The starting design is a nanobody that sits against a strand and a neighboring helix near the C-terminus of its target, phosphoribosylglycinamide formyltransferase from Bacteroidota. Every structure here is a model, and every verdict on binding is a prediction computed from it, with nothing measured.

The target sequence is: MINIAIFASGGGSNSEIIIKHLPKLLQEKNTVAKVALILTNNANAGVLKIALANNIPTAILNLKDKTDDEVNETYFTFLKQHNITFIVLAGYLKKIPTAVINAYPQKIINIHPALLPAYGGAGMYGMHVHDAVVAANETQSGITIHFVDEVYDHGKIIFQATCLLEEGETGTSLAKKVLALEHENYSNVISYIISNFL

The nanobody starts as: QVQLVESGGGLVQPGGRLRLSCAASGFTFRGFPSQWYRQSPGTERELVAAITGSGDLTDYGDSVKGRFTISRDNAKTTVYLEMNSLKPEDTATYYCSAFSGSKTYWGRGTQVTVSS

Here is the predicted structure of the unmutated complex.
């Protein structure tokens, strides 16, 4: 049994698609897996309504004013309680503690809305990425799905998909294109990783 | 549209070596994870090796680990399988595959025969 946790901080459009499609994809490949936990740092996150509607347990982390050890314990309490074996980041805005990364080697993946290694690292999130791509007059952008390590967006790259920038492309119009790539690909790539890389 | 063409198969003696190539067409191949599979008559297709789109991570079937190496050259849109210390049980048709996010593309295969 592969018990998947989705970490999210916001509305959860990627989380919703993963919840609805991933178990079906994995069952078609004779893999016994489920989304066993939605974990968030934000008690007001829209993903919590999605979890409720789909009968998925939730964890709301309170990380404020905690030591590194207390933060680690907070994560591990929920991860162990739900027997989590694989972690999917889907719009999660908090850094994953090194202790959690070390406990889940090659078991934590993220999606970044650019063609890494370009447009990664500190400060490169959300609209900042798309505005930077447009400002640089790039001809293409896309998504990168990668394993998570201790350094922002430096983990090993698993998959990339591209889209073209059109004349007159804005950060906003590019964001919509890239989000569509995320929705189209993330569940399929998660299924692929679980089936082909363990 | 992605097309995959394998080459480099042939007849080789036990202990020998071969290098398989998988030439791909299509710009998006550079971000696509790729694999080598093999199939002997009367068996199911077996995963031999896998490589991420960037080439940074590889994995191998237990029977070939330490003997086979998968690699890729994304500038040439080509994936390789270096096969060393070949054994008669490595005899199979070898297939290259690439995962586009929506489907898996397959080559037509190249025959490898390891025999005295």
């Amino acid at each position: 049994m592969i018990n998947i946790a989705i970490f999210a901080s916001g509305g959860g459009s990627n989380s919703e698609i993963i919840i609805k499609h991933l178990p079906k994809l994995l069952q078609e490949k004779n893999t016994v897996a489920k989304v066993a936990l939605i974990l968030t740092n934000n008690a007001n996150a829209g993903v919590l309504k999605i979890a409720l509607a789909n009968n998925i347990p939730t964890a709301i982390l309170n990380l404020k004013d905690k030591t590194d050890d207390e933060v680690n314990e907070t994560y591990f309490t929920f991860l162990k309680q739900h027997n989590i074996t694989f972690i999917v980041l889907a719009g999660y805005l908090k850094k994953i503690p090194t202790a959690v990364i070390n406990a889940y080697p090659q078991k934590i993946i993220n999606i970044h809305p650019a063609l890494l290694p370009a447009y990664g690292g500190a400060g490169m999130y959300g609209m900042h990425v798309h505005d930077a791509v447009v400002a640089a007059n790039e001809t293409q952008s896309g998504i990168t799905i990668h394993f998570v390590d201790e350094v922002y967006d430096h983990g090993k790259i698993i998959f990339q998909a591209t889209c073209l920038l059109e004349e007159g492309e804005t950060g906003t119009s590019l964001a919509k294109k890239v989000l569509a790539l995320e929705h189209e690909n993330y569940s399929n790539v998660i299924s692929y990783i679980i089936s082909n890389f363990l | 549209q992605v097309q995959l063409v394998e080459s480099g198969g042939g007849l080789v003696q036990p202990g020998g070596r071969l290098r398989l190539s998988c030439a791909a067409s299509g710009f998006t191949f550079r971000g696509f994870p790729s694999q080598w599979y093999r199939q002997s008559p009367g068996t199911e297709r077996e995963l031999v090796a896998a490589i991420t789109g960037s080439g940074d991570l590889t994995d191998y079937g237990d029977s070939v680990k330490g003997r086979f190496t998968i690699s890729r050259d994304n500038a040439k849109t080509t994936v390789y399988l270096e096969m060393n210390s070949l054994k008669p049980e490595d005899t199979a048709t070898y297939y290259c595959s690439a995962f586009s996010g929506s489907k898996t593309y397959w080559g037509r295969g190249t025959q490898v025969t390891v025999s005295s």

Residues are numbered sequentially along each chain, without an antibody numbering scheme. The binder's Gly31, in CDR1, and Thr52, Gly53 and Ser54, in CDR2, hydrogen-bond to the target's backbone between Ile157 and Gln160. Along the helix, the binder's Gln35, Tyr37 and Gly101 hydrogen-bond to the target's Tyr192, Asn196 and Asn188, respectively. Each step alters the best design so far, which we call the baseline, and is compared with it.

We begin with P33V in CDR1, where the proline rests against the target's Ile158, Phe159 and Tyr192. The variant is predicted to bind more weakly, so the baseline stays. It cannot be placed reliably on the target, leaving no new contacts to inspect. Valine is also hydrophobic, so the proline's ring shape or its restraint on the loop may be what matters.

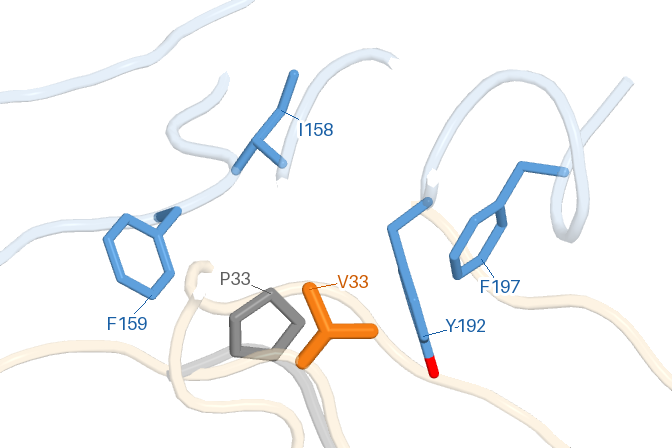
P33V beside the target's Ile158, Phe159, Tyr192 and Phe197, with the old side chain gray, the new one orange and target residues blue. These views use one predicted model apiece and draw its polar contacts as dashes; the text counts only contacts that most of the models share.

The next step pairs I51L in CDR2 with G101Q in CDR3. Ile51 only grazes the target's Phe197, while the backbone of Gly101 bonds to the target's Asn188. Together the substitutions are expected to hurt, and we keep neither. The modeled placement is uncertain. Glutamine might crowd the loop against the helix, but the leucine could also be responsible.

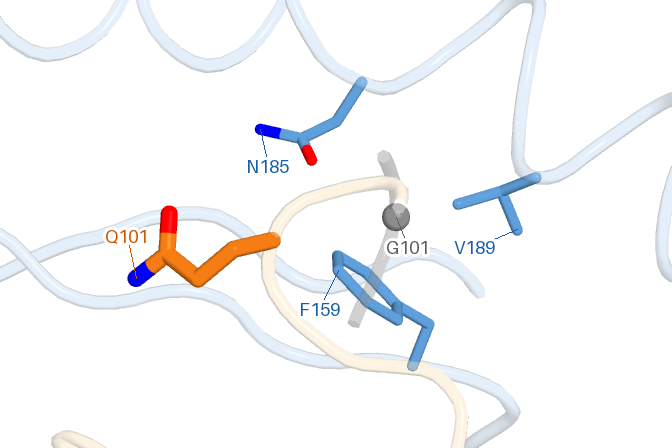
G101Q, laid onto the baseline's pose, near the target's Phe159, Asn185 and Val189.

Now consider D59H in CDR2 with S102T in CDR3. Asp59 lies against the target's Phe197, and Ser102 brushes the target's Asn188. This design is predicted to bind far more tightly and becomes the baseline. His59 touches both Asn196 and Phe197 of the target, and Thr102 meets the target's Glu184. A largely neutral ring plausibly suits an aromatic neighbor better than a carboxylate does, although we cannot divide the credit between the substitutions.

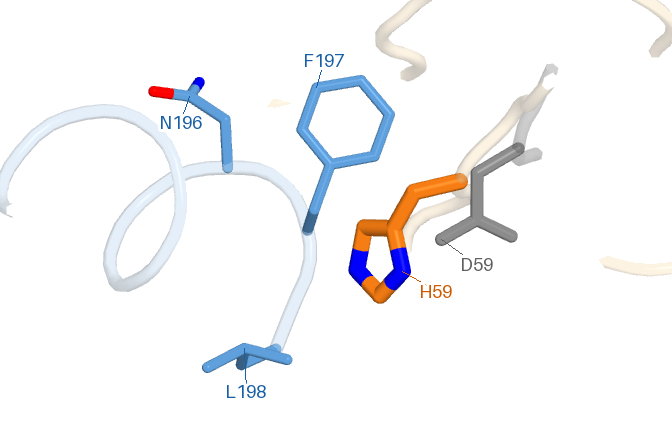
D59H with the target's Asn196, Phe197 and Leu198.

F99E changes the CDR3 phenylalanine that lies across Asn188, Val189 and Tyr192 of the target's helix. The result is a much poorer predicted binder, and we set it aside. No dependable bound arrangement emerges. The likely reason is that glutamate gives up a broad nonpolar surface and brings a charge that is costly to remove from water.

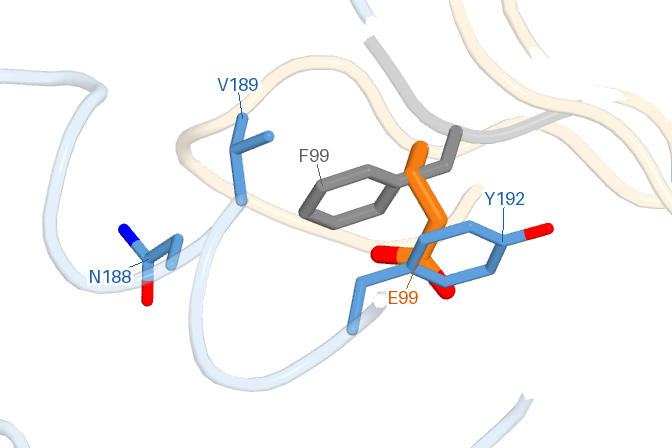
F99E with the target's Asn188, Val189 and Tyr192.

Next come T52R and G101R. In the baseline, Thr52 nestles against the target's Ile158 and Phe197, and Gly101 still bonds to the target's Asn188. Predicted binding is far worse, so both are dropped. The model offers no trustworthy placement. Either site may lack room for a long, charged arginine, and this pair cannot tell us which.

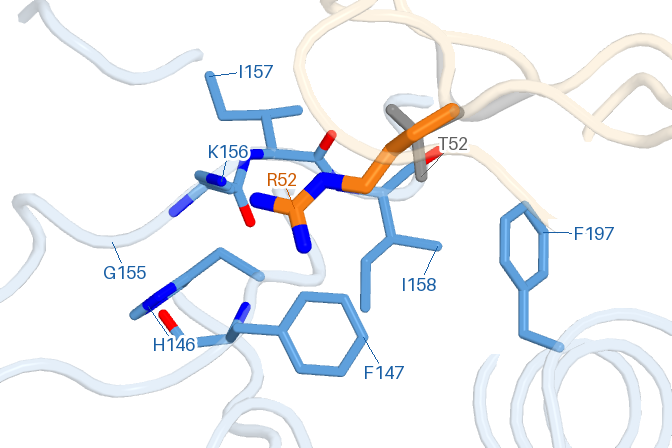
T52R, laid onto the baseline's pose, among target residues including Phe147, Ile158 and Phe197.

S100V and G101N alter neighbors in CDR3. Ser100 lightly touches the target's Phe159 and Asn185, next to the glycine's bond with the target's Asn188. The pair is expected to hurt greatly and is not kept. Val100 finds no consistent partner, and Asn101 loses the hydrogen bond, only skimming Phe159 and Asn185. Elsewhere, the binder's Phe99 gains the target's Phe159 as Pro33 loses it, Thr102 shifts from the target's Glu184 to Asn188, and Ser54 stops leaning on the target's Ile157. This suggests a reshaped loop, perhaps because its original turn needs glycine.

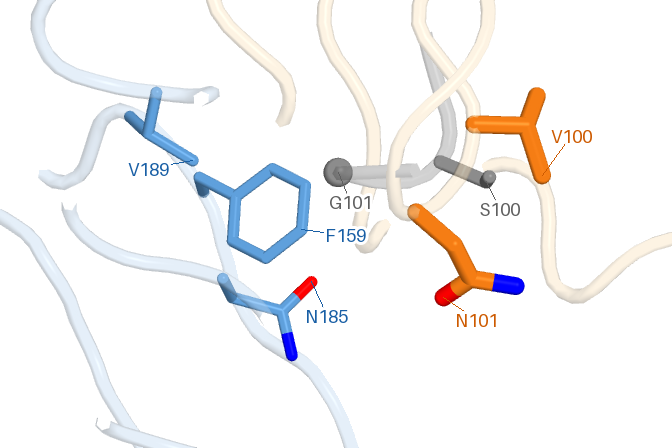
S100V and G101N with the target's Phe159, Asn185 and Val189.

G53A adds a methyl group in CDR2, where the glycine's backbone bonds to that of the target's Ile158. The variant is predicted to bind better, and we carry it forward. Ala53 keeps that bond and also bonds to the backbone of the target's Ile157. Since alanine is less flexible than glycine, it may steady the loop in a shape that matches the strand's edge.

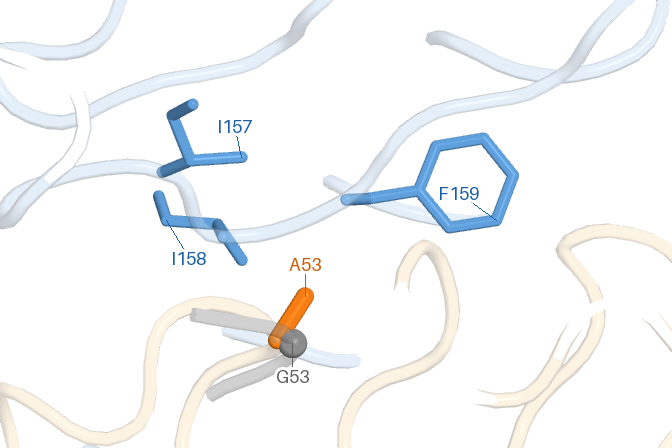
G53A with the target's Ile157, Ile158 and Phe159.

With T102Y we change the threonine that rests against the target's Glu184. This is a poorer predicted binder, so threonine stays. Tyr102 keeps the contact and even hydrogen-bonds to Glu184, but the binder's Ala53 loses its bond to the target's Ile157. Accommodating the ring may shift the nanobody, so that a local gain is paid for in another loop.

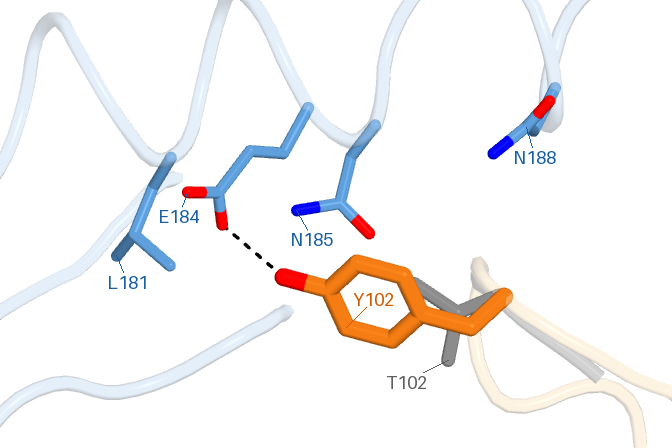
T102Y with the target's Leu181, Glu184, Asn185 and Asn188.

The following step combines A53E and T102E. Ala53 bonds to the backbone of the target's Ile157 and Ile158, and Thr102 touches the target's Glu184. The design is predicted to bind far more weakly and is discarded. Glu53 holds the bond to Ile158 but now merely rests on Ile157, while Glu102 leaves Glu184 and just grazes the target's Asn188. Repulsion between Glu102 and Glu184 is a reasonable guess, and the lost backbone bond may add to the cost.

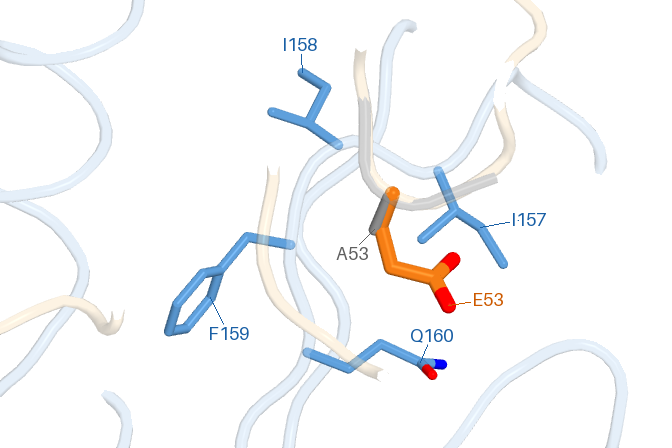
A53E with the target's Ile157, Ile158, Phe159 and Gln160.

We turn to G31M and S34M in CDR1. Gly31 makes a backbone bond with the target's Gln160, and Ser34 has only a glancing contact with the target's Tyr192. These substitutions are expected to help, and both join the baseline. Met31 preserves the bond and lays its side chain against the target's Leu115, Gln160 and Thr162. Met34 still hardly reaches Tyr192, and the binder's Ala50 gains contact with the target's Asn196. The surface newly covered by Met31 is the most visible explanation, but neither methionine is tested alone.

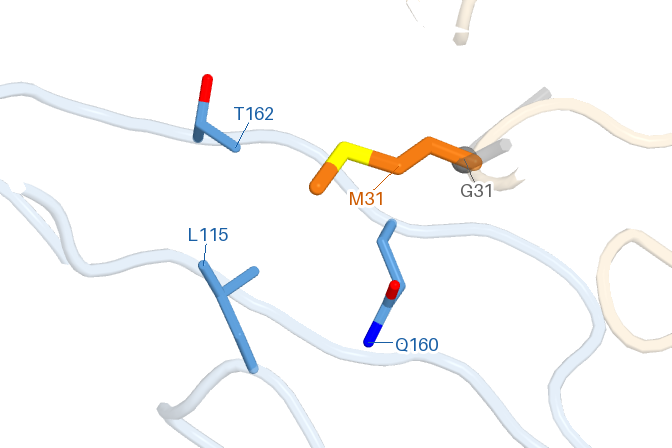
G31M with the target's Leu115, Gln160 and Thr162.

Now take L57H with F99V. Leu57, in CDR2, sits against the target's Gln106 and Phe147, while Phe99 covers the target's helix. Binding is predicted to be much weaker, leaving the baseline unchanged. The variant's position on the target is unresolved. Histidine is more polar than leucine and valine is smaller than phenylalanine, so either could give up useful hydrophobic contact.

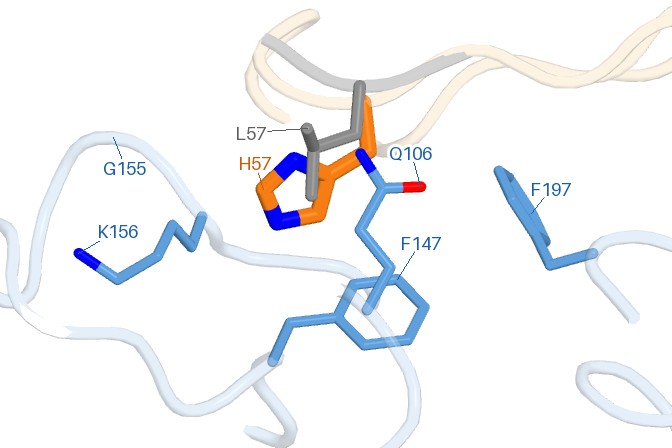
L57H, laid onto the baseline's pose, near target residues including Gln106 and Phe147.

Another step brings S54T and T102I. Ser54 bonds to the backbone of the target's Gly155 and Ile157, and Thr102 meets the target's Glu184. The variant is predicted to bind about as well as the baseline, which we retain. Thr54 keeps its hold on Ile157 but lacks the Gly155 bond, and Ile102 still touches Glu184. Both sites seem to tolerate modest changes in size, unless opposing effects cancel.

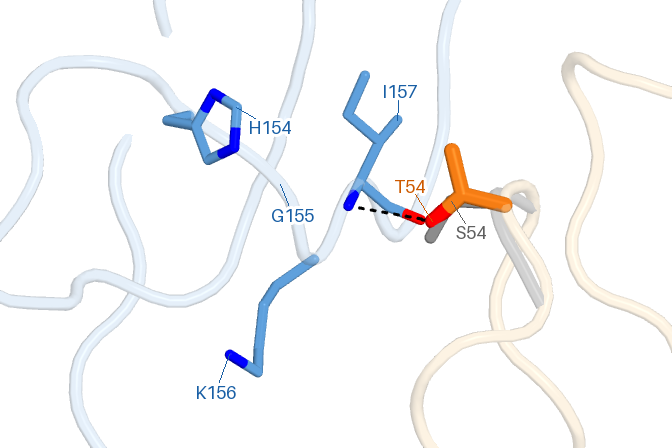
S54T with the target's His154, Gly155, Lys156 and Ile157.

R30N and H59F come next. Arg30, in CDR1, has no lasting contact with the target, whereas His59 lies against the target's Asn196 and Phe197. This combination is predicted to bind worse and is left behind. Asn30 is likewise unengaged, and Phe59 keeps the histidine's partners while also reaching the target's Leu198. The contacts do not explain the result.

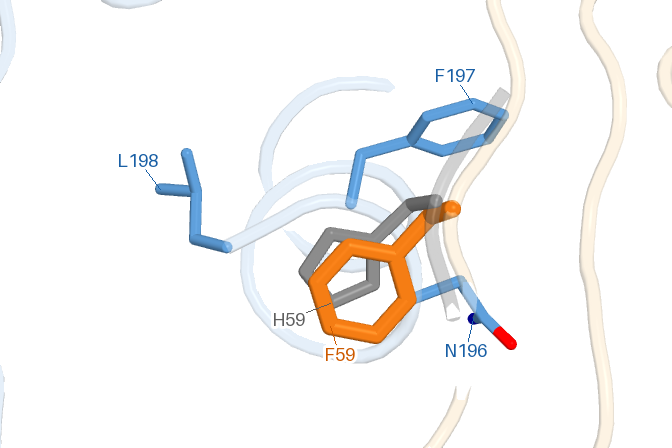
H59F with the target's Asn196, Phe197 and Leu198.

A50P and A53M both fall in CDR2. Ala50 touches the target's Asn196 and Phe197, and Ala53 bonds to the backbone of the target's Ile157 and Ile158. We get a poorer predicted binder and keep the alanines. Pro50 has the same partners as before, but Met53 trades the backbone bonds for contact with the target's Phe159 and Gln160. Nearby, the binder's Met31 loses its Gln160 bond and its contact with the target's Thr162, and the binder's Phe32 comes off Phe159. The long side chain may be displacing CDR1, though the proline could also contribute.

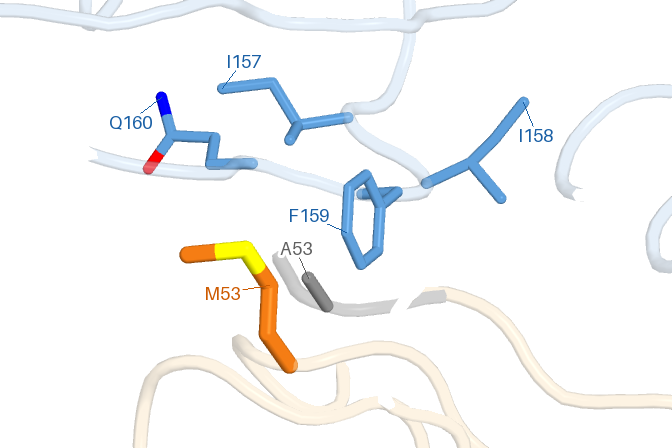
A53M with the target's Ile157, Ile158, Phe159 and Gln160.

F99L puts leucine in place of the ring that spans the target's Asn188, Val189 and Tyr192. The substitution is expected to hurt, so phenylalanine remains. Leu99 keeps Val189 and Tyr192 and picks up the target's Phe159, but it loses Asn188, and the binder's Gly101 loses its bond to that same residue. Hydrophobicity alone seems insufficient here, and the ring's reach may help position the loop.

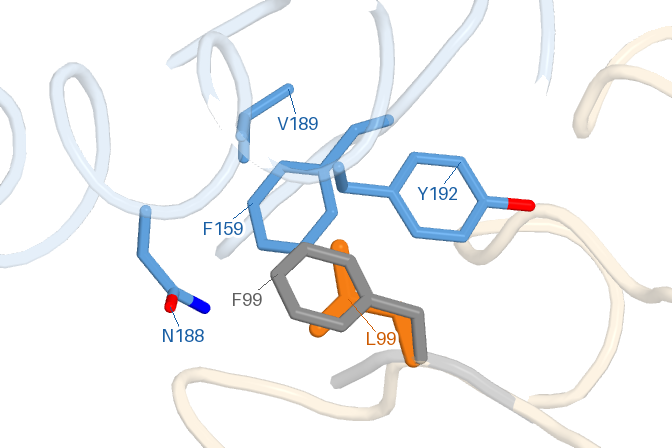
F99L with the target's Phe159, Asn188, Val189 and Tyr192.

Then we have T52K with F99V. Thr52 is tucked against the target's Ile158 and Phe197, and Phe99 lies on the target's helix. The pair is predicted to bind far more weakly and is not adopted. With no reliable model of the complex, we can only infer that lysine fits poorly between nonpolar neighbors, that valine is too short to replace the ring, or both.

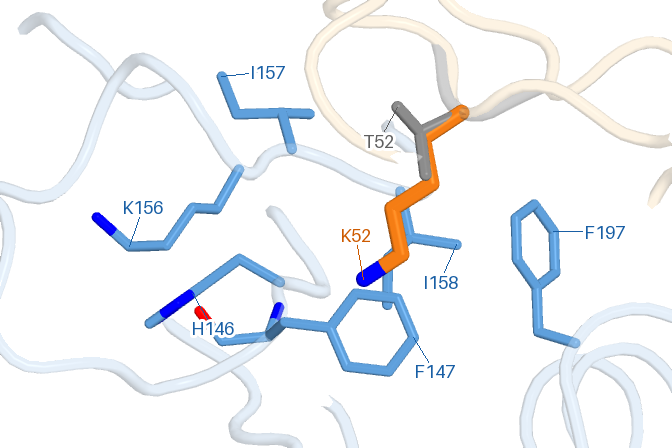
T52K, laid onto the baseline's pose, among target residues including Phe147, Ile158 and Phe197.

The best design overall therefore carries G31M, S34M, G53A, D59H and S102T. It is predicted to bind far more tightly than the starting nanobody, and its interface is modeled with confidence.

Its sequence is: QVQLVESGGGLVQPGGRLRLSCAASGFTFRMFPMQWYRQSPGTERELVAAITASGDLTHYGDSVKGRFTISRDNAKTTVYLEMNSLKPEDTATYYCSAFSGTKTYWGRGTQVTVSS

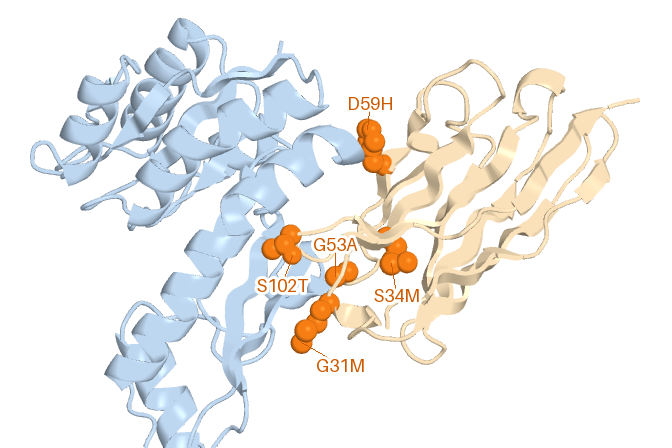
The whole final complex, with the target pale blue, the binder pale orange and the side chains that differ from the start as orange spheres.

So what does this target want from a binder? Along its strand, the predictions favor backbone hydrogen bonds from binder positions 31, 53 and 54. Alanine is preferred to glycine at 53, and serine or threonine appears acceptable at 54. Methionine at 31, introduced together with methionine at 34, adds side-chain contact while keeping its backbone bond, and proline is preferred to valine at 33, between strand and helix.

On the target's helix, the clearest preference is for phenylalanine at binder position 99, over both leucine and glutamate. The favored design also has glycine at 101, histidine at 59 and a compact, uncharged residue at 102, along with hydrogen bonds from Gln35 and Tyr37, which are never varied.

The predictions disfavor tyrosine at 102. On the less certain evidence of paired substitutions, they also argue against long, positively charged side chains at 52, long ones at 53, histidine for leucine at 57, replacing Gly101, and a negative charge facing the target's Glu184. An added contact is not enough by itself: the predictions favor changes that leave the backbone bonds and the aromatic contact with the helix in place.